How can an antibody grip a surface where small hydrophobic side chains and proline rings lie among charged groups and exposed backbone? That is the problem posed by this site on the 10 kDa chaperonin of Actinomycetes, since covering nonpolar patches can also strip water from their polar neighbours. All structures and binding outcomes here are computed predictions, not laboratory measurements.

Target sequence: MARSEITAQPTSARDGLELSFESANADGNSVANTGQQVTVVRSSASSDRLVTQVTGGVVRGLALNDPDVTVPAGSTVVLGPWPTIYNQDDGTVHLDYDDETSLEVAVIEVG

Starting antibody Fv: VH: EVQLQQSGTVLARPGASVKMSCEASGYTSKLRIIHWVKQRPGQGLEWIGAILAVLNIASYIQKFKGKAKLTAVTSTTSVYMELSSLTNEDSAVYYCTLMDHQRILQYWGQGTLVTVSA VL: EIVLTQSPVTLSVTPGDSVSLSCRASRDINFMLHWFQQTSHESPRLLIKYAFELDSGIPSRFSGSGSGTDFTLSINSVETEDFGMYFCQQFFTYPFTFGGGTKLEIK

Backbone model:
């Protein structure tokens, strides 16, 4: 099963925000990243979840460590913006989950 | 030019709540993430939390969960911080700062002085 | 939460001295660290971004180095306007955190 891409939703032309969420993918998700995208993770889980931003790069001879964020049980958190130094070669950031169940993800384009 | 204007000095009694504001102008991106920082007299900077204004979603460092509440009005450039159950430990200058897409805290407000005294 | 430990707490020098300020992180943060200056009663001012990139308008006597867990801010030939507080700040992951600061004061 391949990583699933989430397409950013535009916000600049609307008064109200309407977010379309999709289920977190078991093999992770990808998001195009120019620094103007913000990811929202919504959890209906009864326990905490861990979201890892997977880096694939070496910068100045240093393999980058993967940042992670805890999503508390039943909460909604905002991820990003990410510096583009974390991008994969194709210009996306990759998200991995310790447990994707009960997680929903939405991406907005801000700006 | 980007400017962050904060509300004025607050004098409060222990146990009260206070609400302060931070208004950004001159920032053309709608990606507006405002961070808040506390500084007690003669002491260092403490990160409180940040708010993504367009979604009115905030996160906090553990120490300030339940003490600080960040909110935004989606139709304006203003964000707010409310401090509850004030004690003399809350007497400090509180700064807002605007983060760009590269996670750089480039622009800072002038600070709001909060003094808590009996 | 990532703890940043700055040393020394206070550094007393004469103008013209060269100094180094240390910031140590409790875990590897790559080079995701900024340095800020705060002089008397003013808001913090960005000096160094991404461990070693001078912000626009910052004098070349300032420099930053380090990666991983150990970071250094250096000031070559301290000038009188440099006295004040210096803070490191990590932006590797939320929550962001600051070091406790180093006070640079006149001897």

Antibody residues are marked HC (heavy chain) or LC (light chain), and unmarked residues belong to the target. Numbering is sequential along each chain. Each round modifies the best design so far, called the parent sequence, and is compared with it.

Round 1. What follows from LC F to L at position 31 and LC F to S at position 52?

Result: The variant ranks about level, and the parent sequence stays. LC F31 lies against V59, L62, L64 and I85, whereas leucine there rests on R60. LC S52 exchanges ring packing on R60 for a hydrogen bond, and LC E53 loses its salt bridge to that arginine. The new contacts may offset the losses.

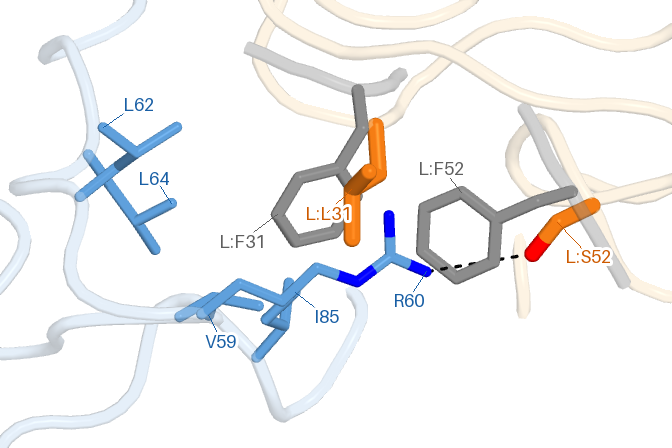
LC F31L and F52S beside target V59, R60, L62, L64 and I85, with old side chains gray, new ones orange and target residues blue. These views use one predicted model apiece and draw its polar contacts as dashes; some don't hold up in repeat predictions, and the text doesn't count them.

Round 2. How do HC L to D at position 52 and LC F to Y at position 92 fare?

Result: They rank far lower and are dropped. In the parent sequence, HC L52 covers V78 and LC F92 lies along N65, D66 and P67. The variant cannot be placed reliably, so its contacts are unknown. Burying a carboxylate against valine is a plausible cost, though this round does not separate the replacements.

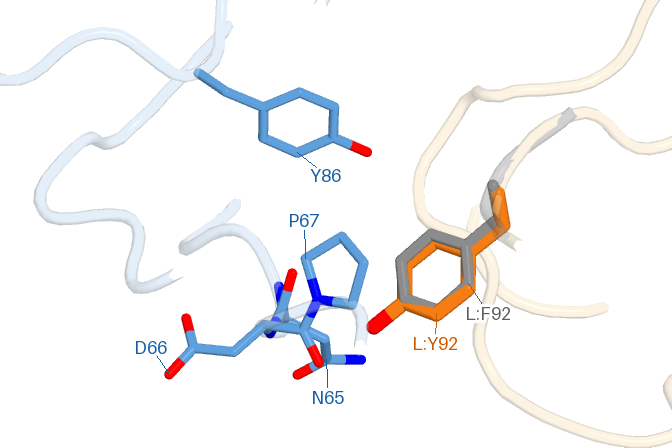
LC F92Y, overlaid on the earlier design's pose, near target N65, D66, P67 and Y86.

Round 3. What does HC M to E at position 99 do?

Result: It underperforms heavily in silico, so methionine stays. HC M99, in CDR-H3, rests on P81, while the variant has no dependable binding geometry. A proline ring offers nothing to compensate a charge, which probably makes glutamate a poor neighbour.

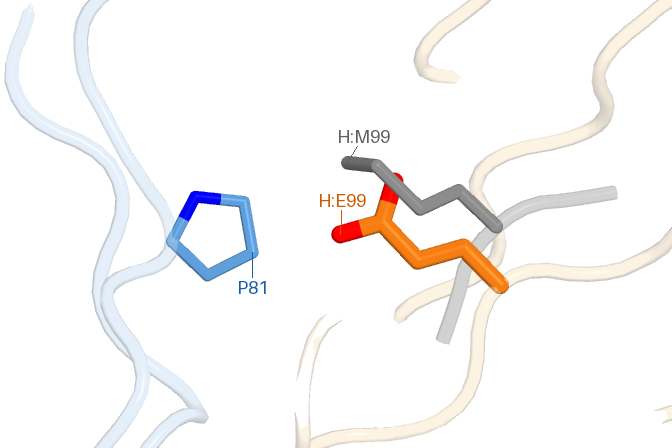
HC M99E beside target P81.

Round 4. How does LC N to M at position 30 compare?

Result: It ranks lower and is set aside. This CDR-L1 asparagine touches L64 and hydrogen-bonds to the backbone of N65. Methionine reaches L64, N65 and Y86 but gives up that bond, suggesting that wider packing does not repay the loss.

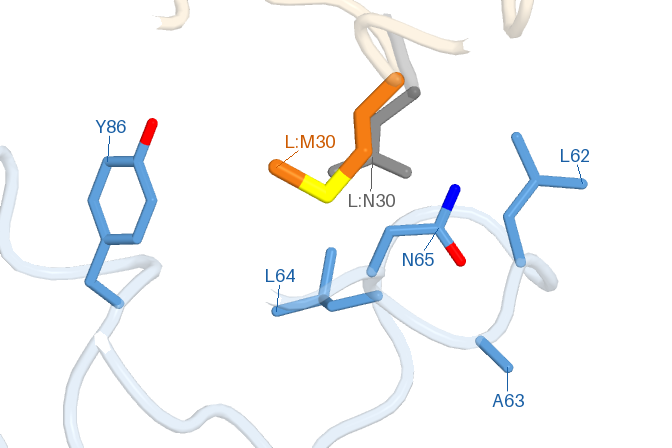
LC N30M with target L64, N65 and Y86.

Round 5. What happens with LC F to Y at position 92 and LC T to S at position 93?

Result: The pair underperforms in silico and is not kept. In CDR-L3, tyrosine still meets N65 and P67 and hydrogen-bonds to the D66 backbone. Serine only grazes D68, whose backbone the threonine hydrogen-bonds. LC F31 also loses I85, and LC E53 its salt bridge with R60. Together these losses may outweigh the new bond.

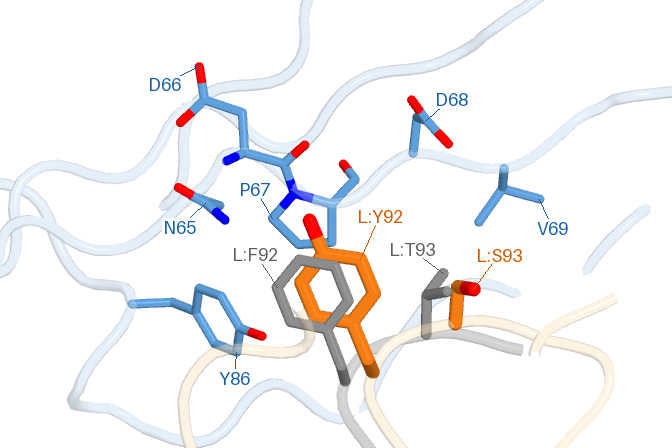
LC F92Y and T93S along target N65, D66, P67 and D68.

Round 6. Where do HC L to I at position 52 and HC L to D at position 55 leave the design?

Result: It ranks far lower, and the parent sequence stands. In CDR-H2, HC L52 contacts V78, and HC L55 contacts L17 and I108. No trustworthy pose emerges for the variant. Aspartate probably suits this nonpolar patch poorly, although isoleucine's different branching could also contribute.

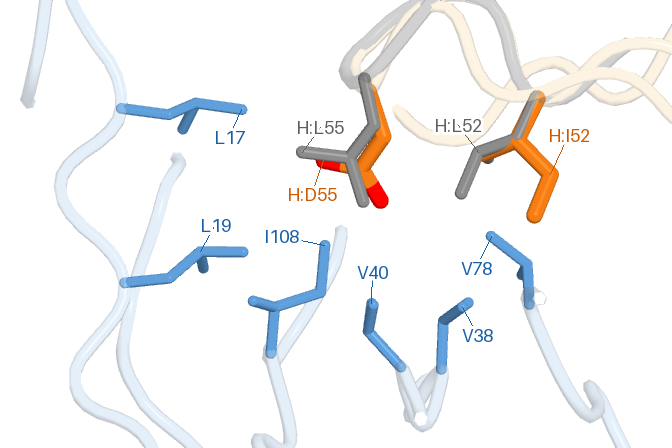
HC L52I and L55D, overlaid on the earlier design's pose, near target L17, V78 and I108.

Round 7. What comes of HC A to D at position 53 and LC D to N at position 28?

Result: The variant outperforms in silico and becomes the parent sequence. Neither alanine nor aspartate at HC position 53 holds a stable target contact. LC N28 packs against N65 as the aspartate does, with the hydrogen bond now made by its own backbone. Elsewhere HC I57 gains T76, while HC L55 loses I108 and LC F31 loses L64. These shifts do not clearly explain the gain, and neither replacement can be credited alone.

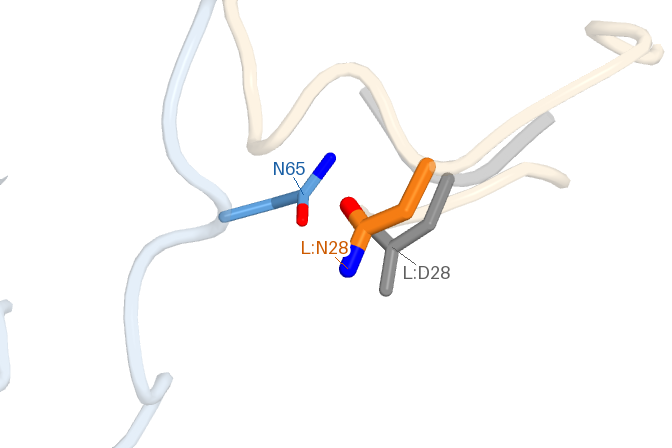
LC D28N beside target N65.

Round 8. How do LC Y to V at position 50 and LC F to L at position 92 compare?

Result: They rank lower, and both rings stay. LC Y50 only brushes P83, and valine makes no lasting contact. LC L92 retains P67 but leaves N65 and D66. Although HC V54 gains L17, the reduced coverage of that target loop may matter more.

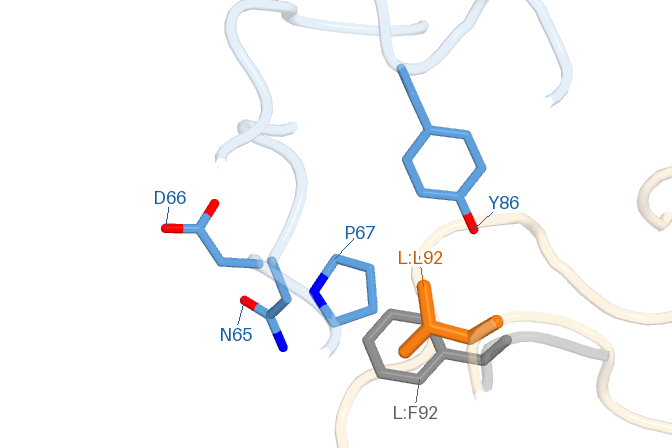
LC F92L with target N65, D66, P67 and Y86.

Round 9. What does LC F to L at position 92 do alone?

Result: It underperforms in silico and is discarded. Leucine again reaches only P67, and LC N28 stops packing against N65. Hydrophobicity alone seems insufficient here, probably because a broad, flat ring can span a loop that a shorter, branched side chain cannot.

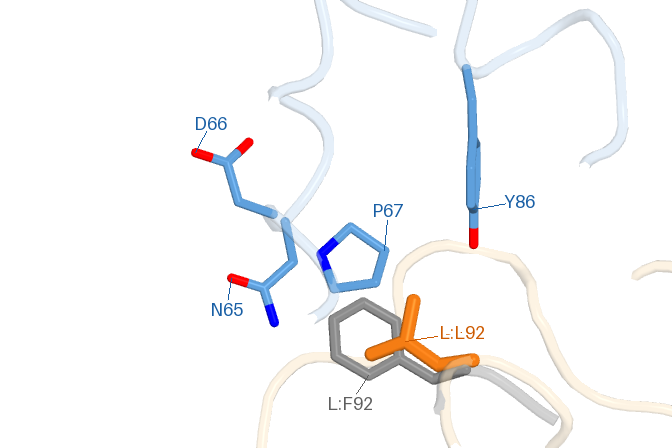
LC F92L facing target N65, D66, P67 and Y86.

Round 10. What about HC L to T at position 31 with LC F to W at position 92?

Result: The combination ranks lower, leaving the parent sequence unchanged. HC L31, in CDR-H1, touches T11 and V110, whereas threonine keeps only V110. Tryptophan covers N65, D66 and P67 just as phenylalanine does. The cost could lie in the lost T11 contact or in the bulkier ring.

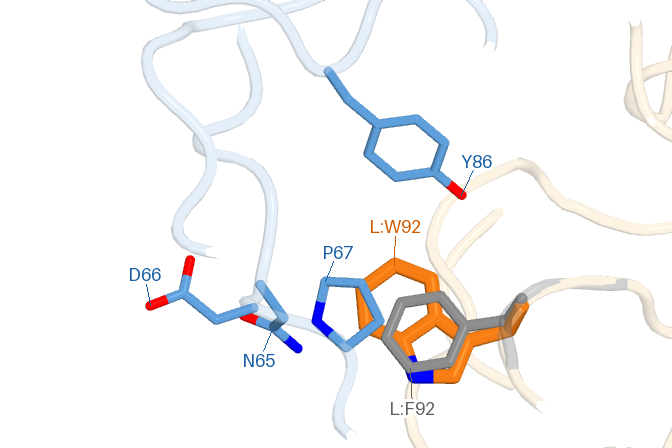
LC F92W near target N65, D66, P67 and Y86.

Round 11. How do HC L to A at position 55 and HC I to L at position 57 fare?

Result: They roughly tie with the parent sequence, which is retained. HC L55 now rests on L19, while alanine merely skims L17 and L19. Leucine at HC position 57 preserves the contacts with V40, T76 and V78, and LC Y50 gains I85. A large side chain at HC position 55 appears dispensable.

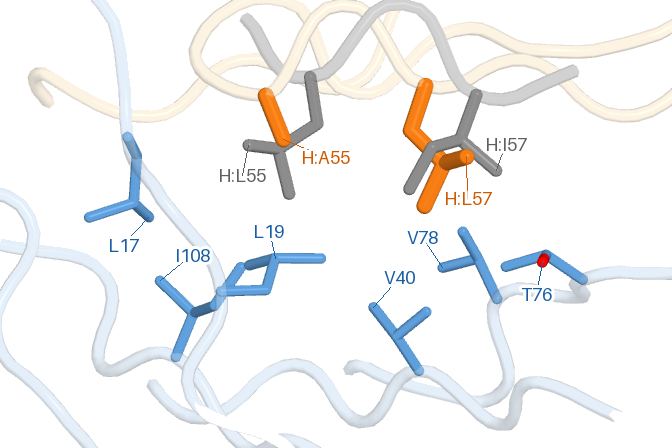
HC L55A and I57L with target L17, L19, V40, T76 and V78.

Round 12. What follows from HC L to T at position 55 and LC F to S at position 52?

Result: The variant ranks higher, and both replacements are carried forward. Threonine keeps the leucine's contact with L19. In CDR-L2, serine hydrogen-bonds to R60 where phenylalanine packs against it, a pairing that may suit arginine's polar tip. Elsewhere HC V54 gains L17, LC F31 regains L64 and LC Y50 gains I85. The same serine appears in the level outcome of round 1, with a different partner, so its own share is uncertain.

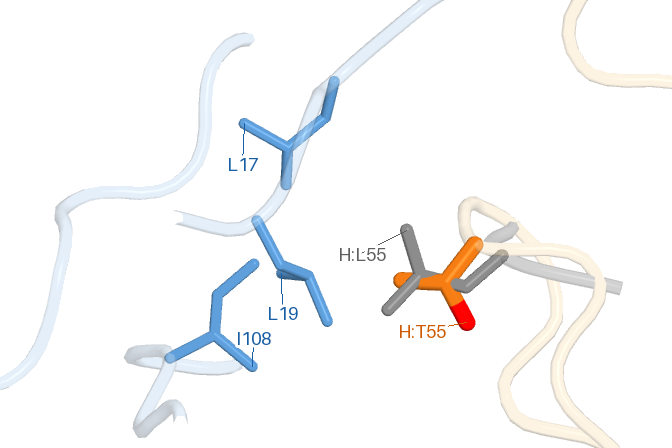
HC L55T near target L17, L19 and I108.

Round 13. What does HC V to P at position 54 do?

Result: It outperforms in silico and enters the parent sequence. Valine touches L17, while proline meets both L17 and R14, and HC S29 gains V110. Besides adding contact, proline restricts the backbone and may hold CDR-H2 in a shape that fits the target.

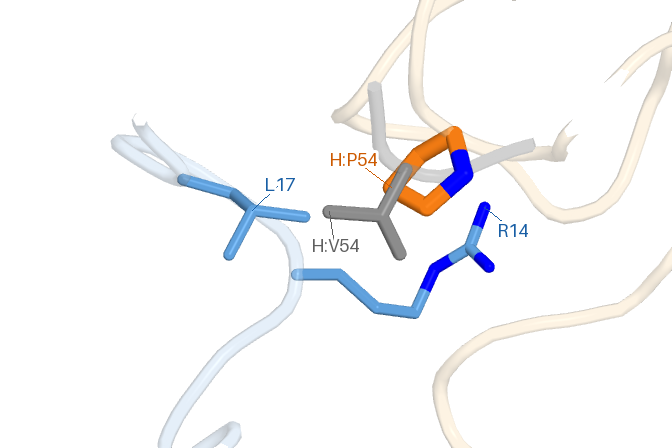
HC V54P beside target R14 and L17.

Round 14. How does LC F to Y at position 92 fare alone?

Result: The ranking is essentially unchanged, and phenylalanine stays. Tyrosine keeps N65 and P67 and trades packing on D66 for a hydrogen bond to its backbone, while LC N28 loses its bond to N65. This tolerance points to the partner replacements as the likelier causes in rounds 2 and 5, though the parent sequence has since changed.

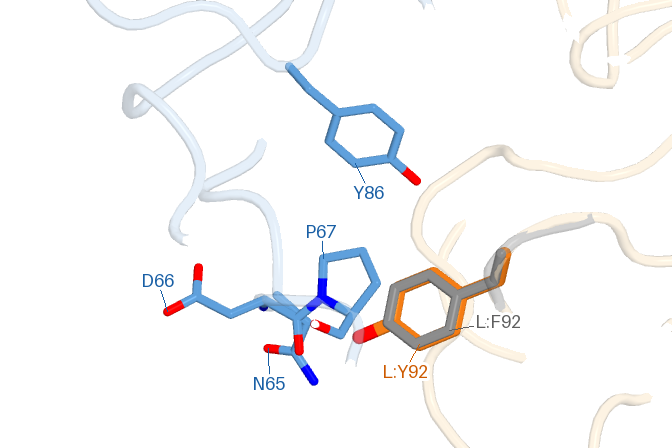
LC F92Y with target N65, D66, P67 and Y86.

Round 15. What happens with HC S to V at position 29 and LC N to G at position 28?

Result: The pair performs comparably in silico and is not adopted. Valine touches V110 as serine does. Glycine gives up the asparagine's packing and hydrogen bond, leaving only a faint contact with N65. Either those interactions matter little or valine compensates.

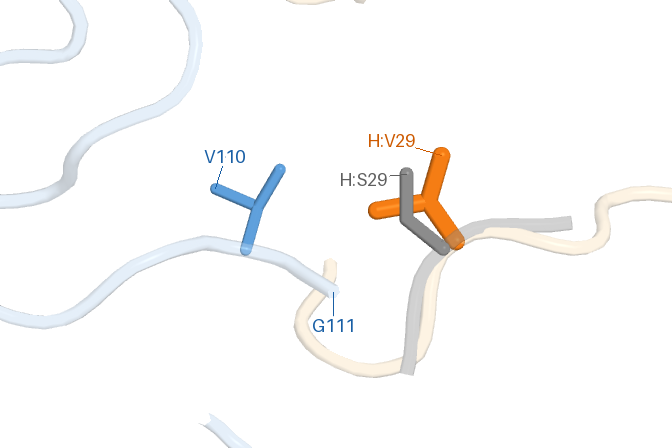
HC S29V beside target V110 and G111.

The best design overall comes from round 13 and ranks far higher than the start. It carries HC D53, P54 and T55, together with LC N28 and S52.

Its sequence: VH: EVQLQQSGTVLARPGASVKMSCEASGYTSKLRIIHWVKQRPGQGLEWIGAILDPTNIASYIQKFKGKAKLTAVTSTTSVYMELSSLTNEDSAVYYCTLMDHQRILQYWGQGTLVTVSA VL: EIVLTQSPVTLSVTPGDSVSLSCRASRNINFMLHWFQQTSHESPRLLIKYASELDSGIPSRFSGSGSGTDFTLSINSVETEDFGMYFCQQFFTYPFTFGGGTKLEIK

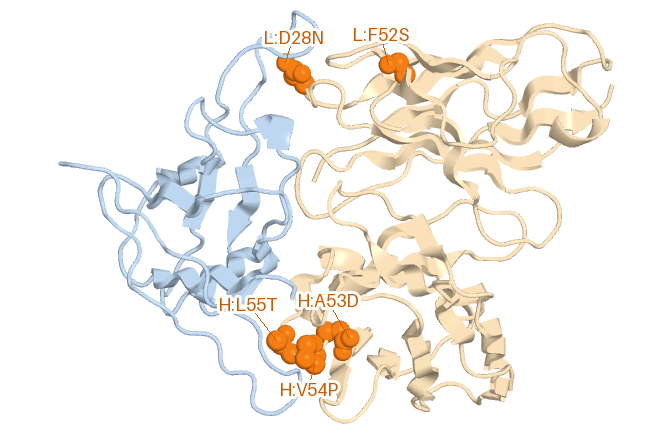
The whole final complex, with the target pale blue, the binder pale orange and side chains that differ from the start as orange spheres.

Against this target, the predictions favor nonpolar packing bordered by well-placed polar groups. HC L52 and I57 cover the strand surface around V38, V40 and V78, HC I33 and M99 meet P81, and HC L31 reaches T11, L17, I108 and V110. Proline is favored at HC position 54, next to HC D53, which forms a salt bridge with R14 in the final model. A small, uncharged side chain suffices at HC position 55.

On the light chain, the predictions favor phenylalanine or tyrosine at position 92, with LC N30 and T93 hydrogen-bonding to the backbone of N65 and D68. LC F31 and M32 pack around I85, while LC S52 and E53 give R60 polar partners.

The clearest things to avoid for predicted binding are glutamate at HC position 99, leucine at LC position 92 and methionine at LC position 30. Paired replacements also caution against shortening HC L31 or LC T93, and especially against aspartate at HC position 52 or 55, where it would face nonpolar target side chains.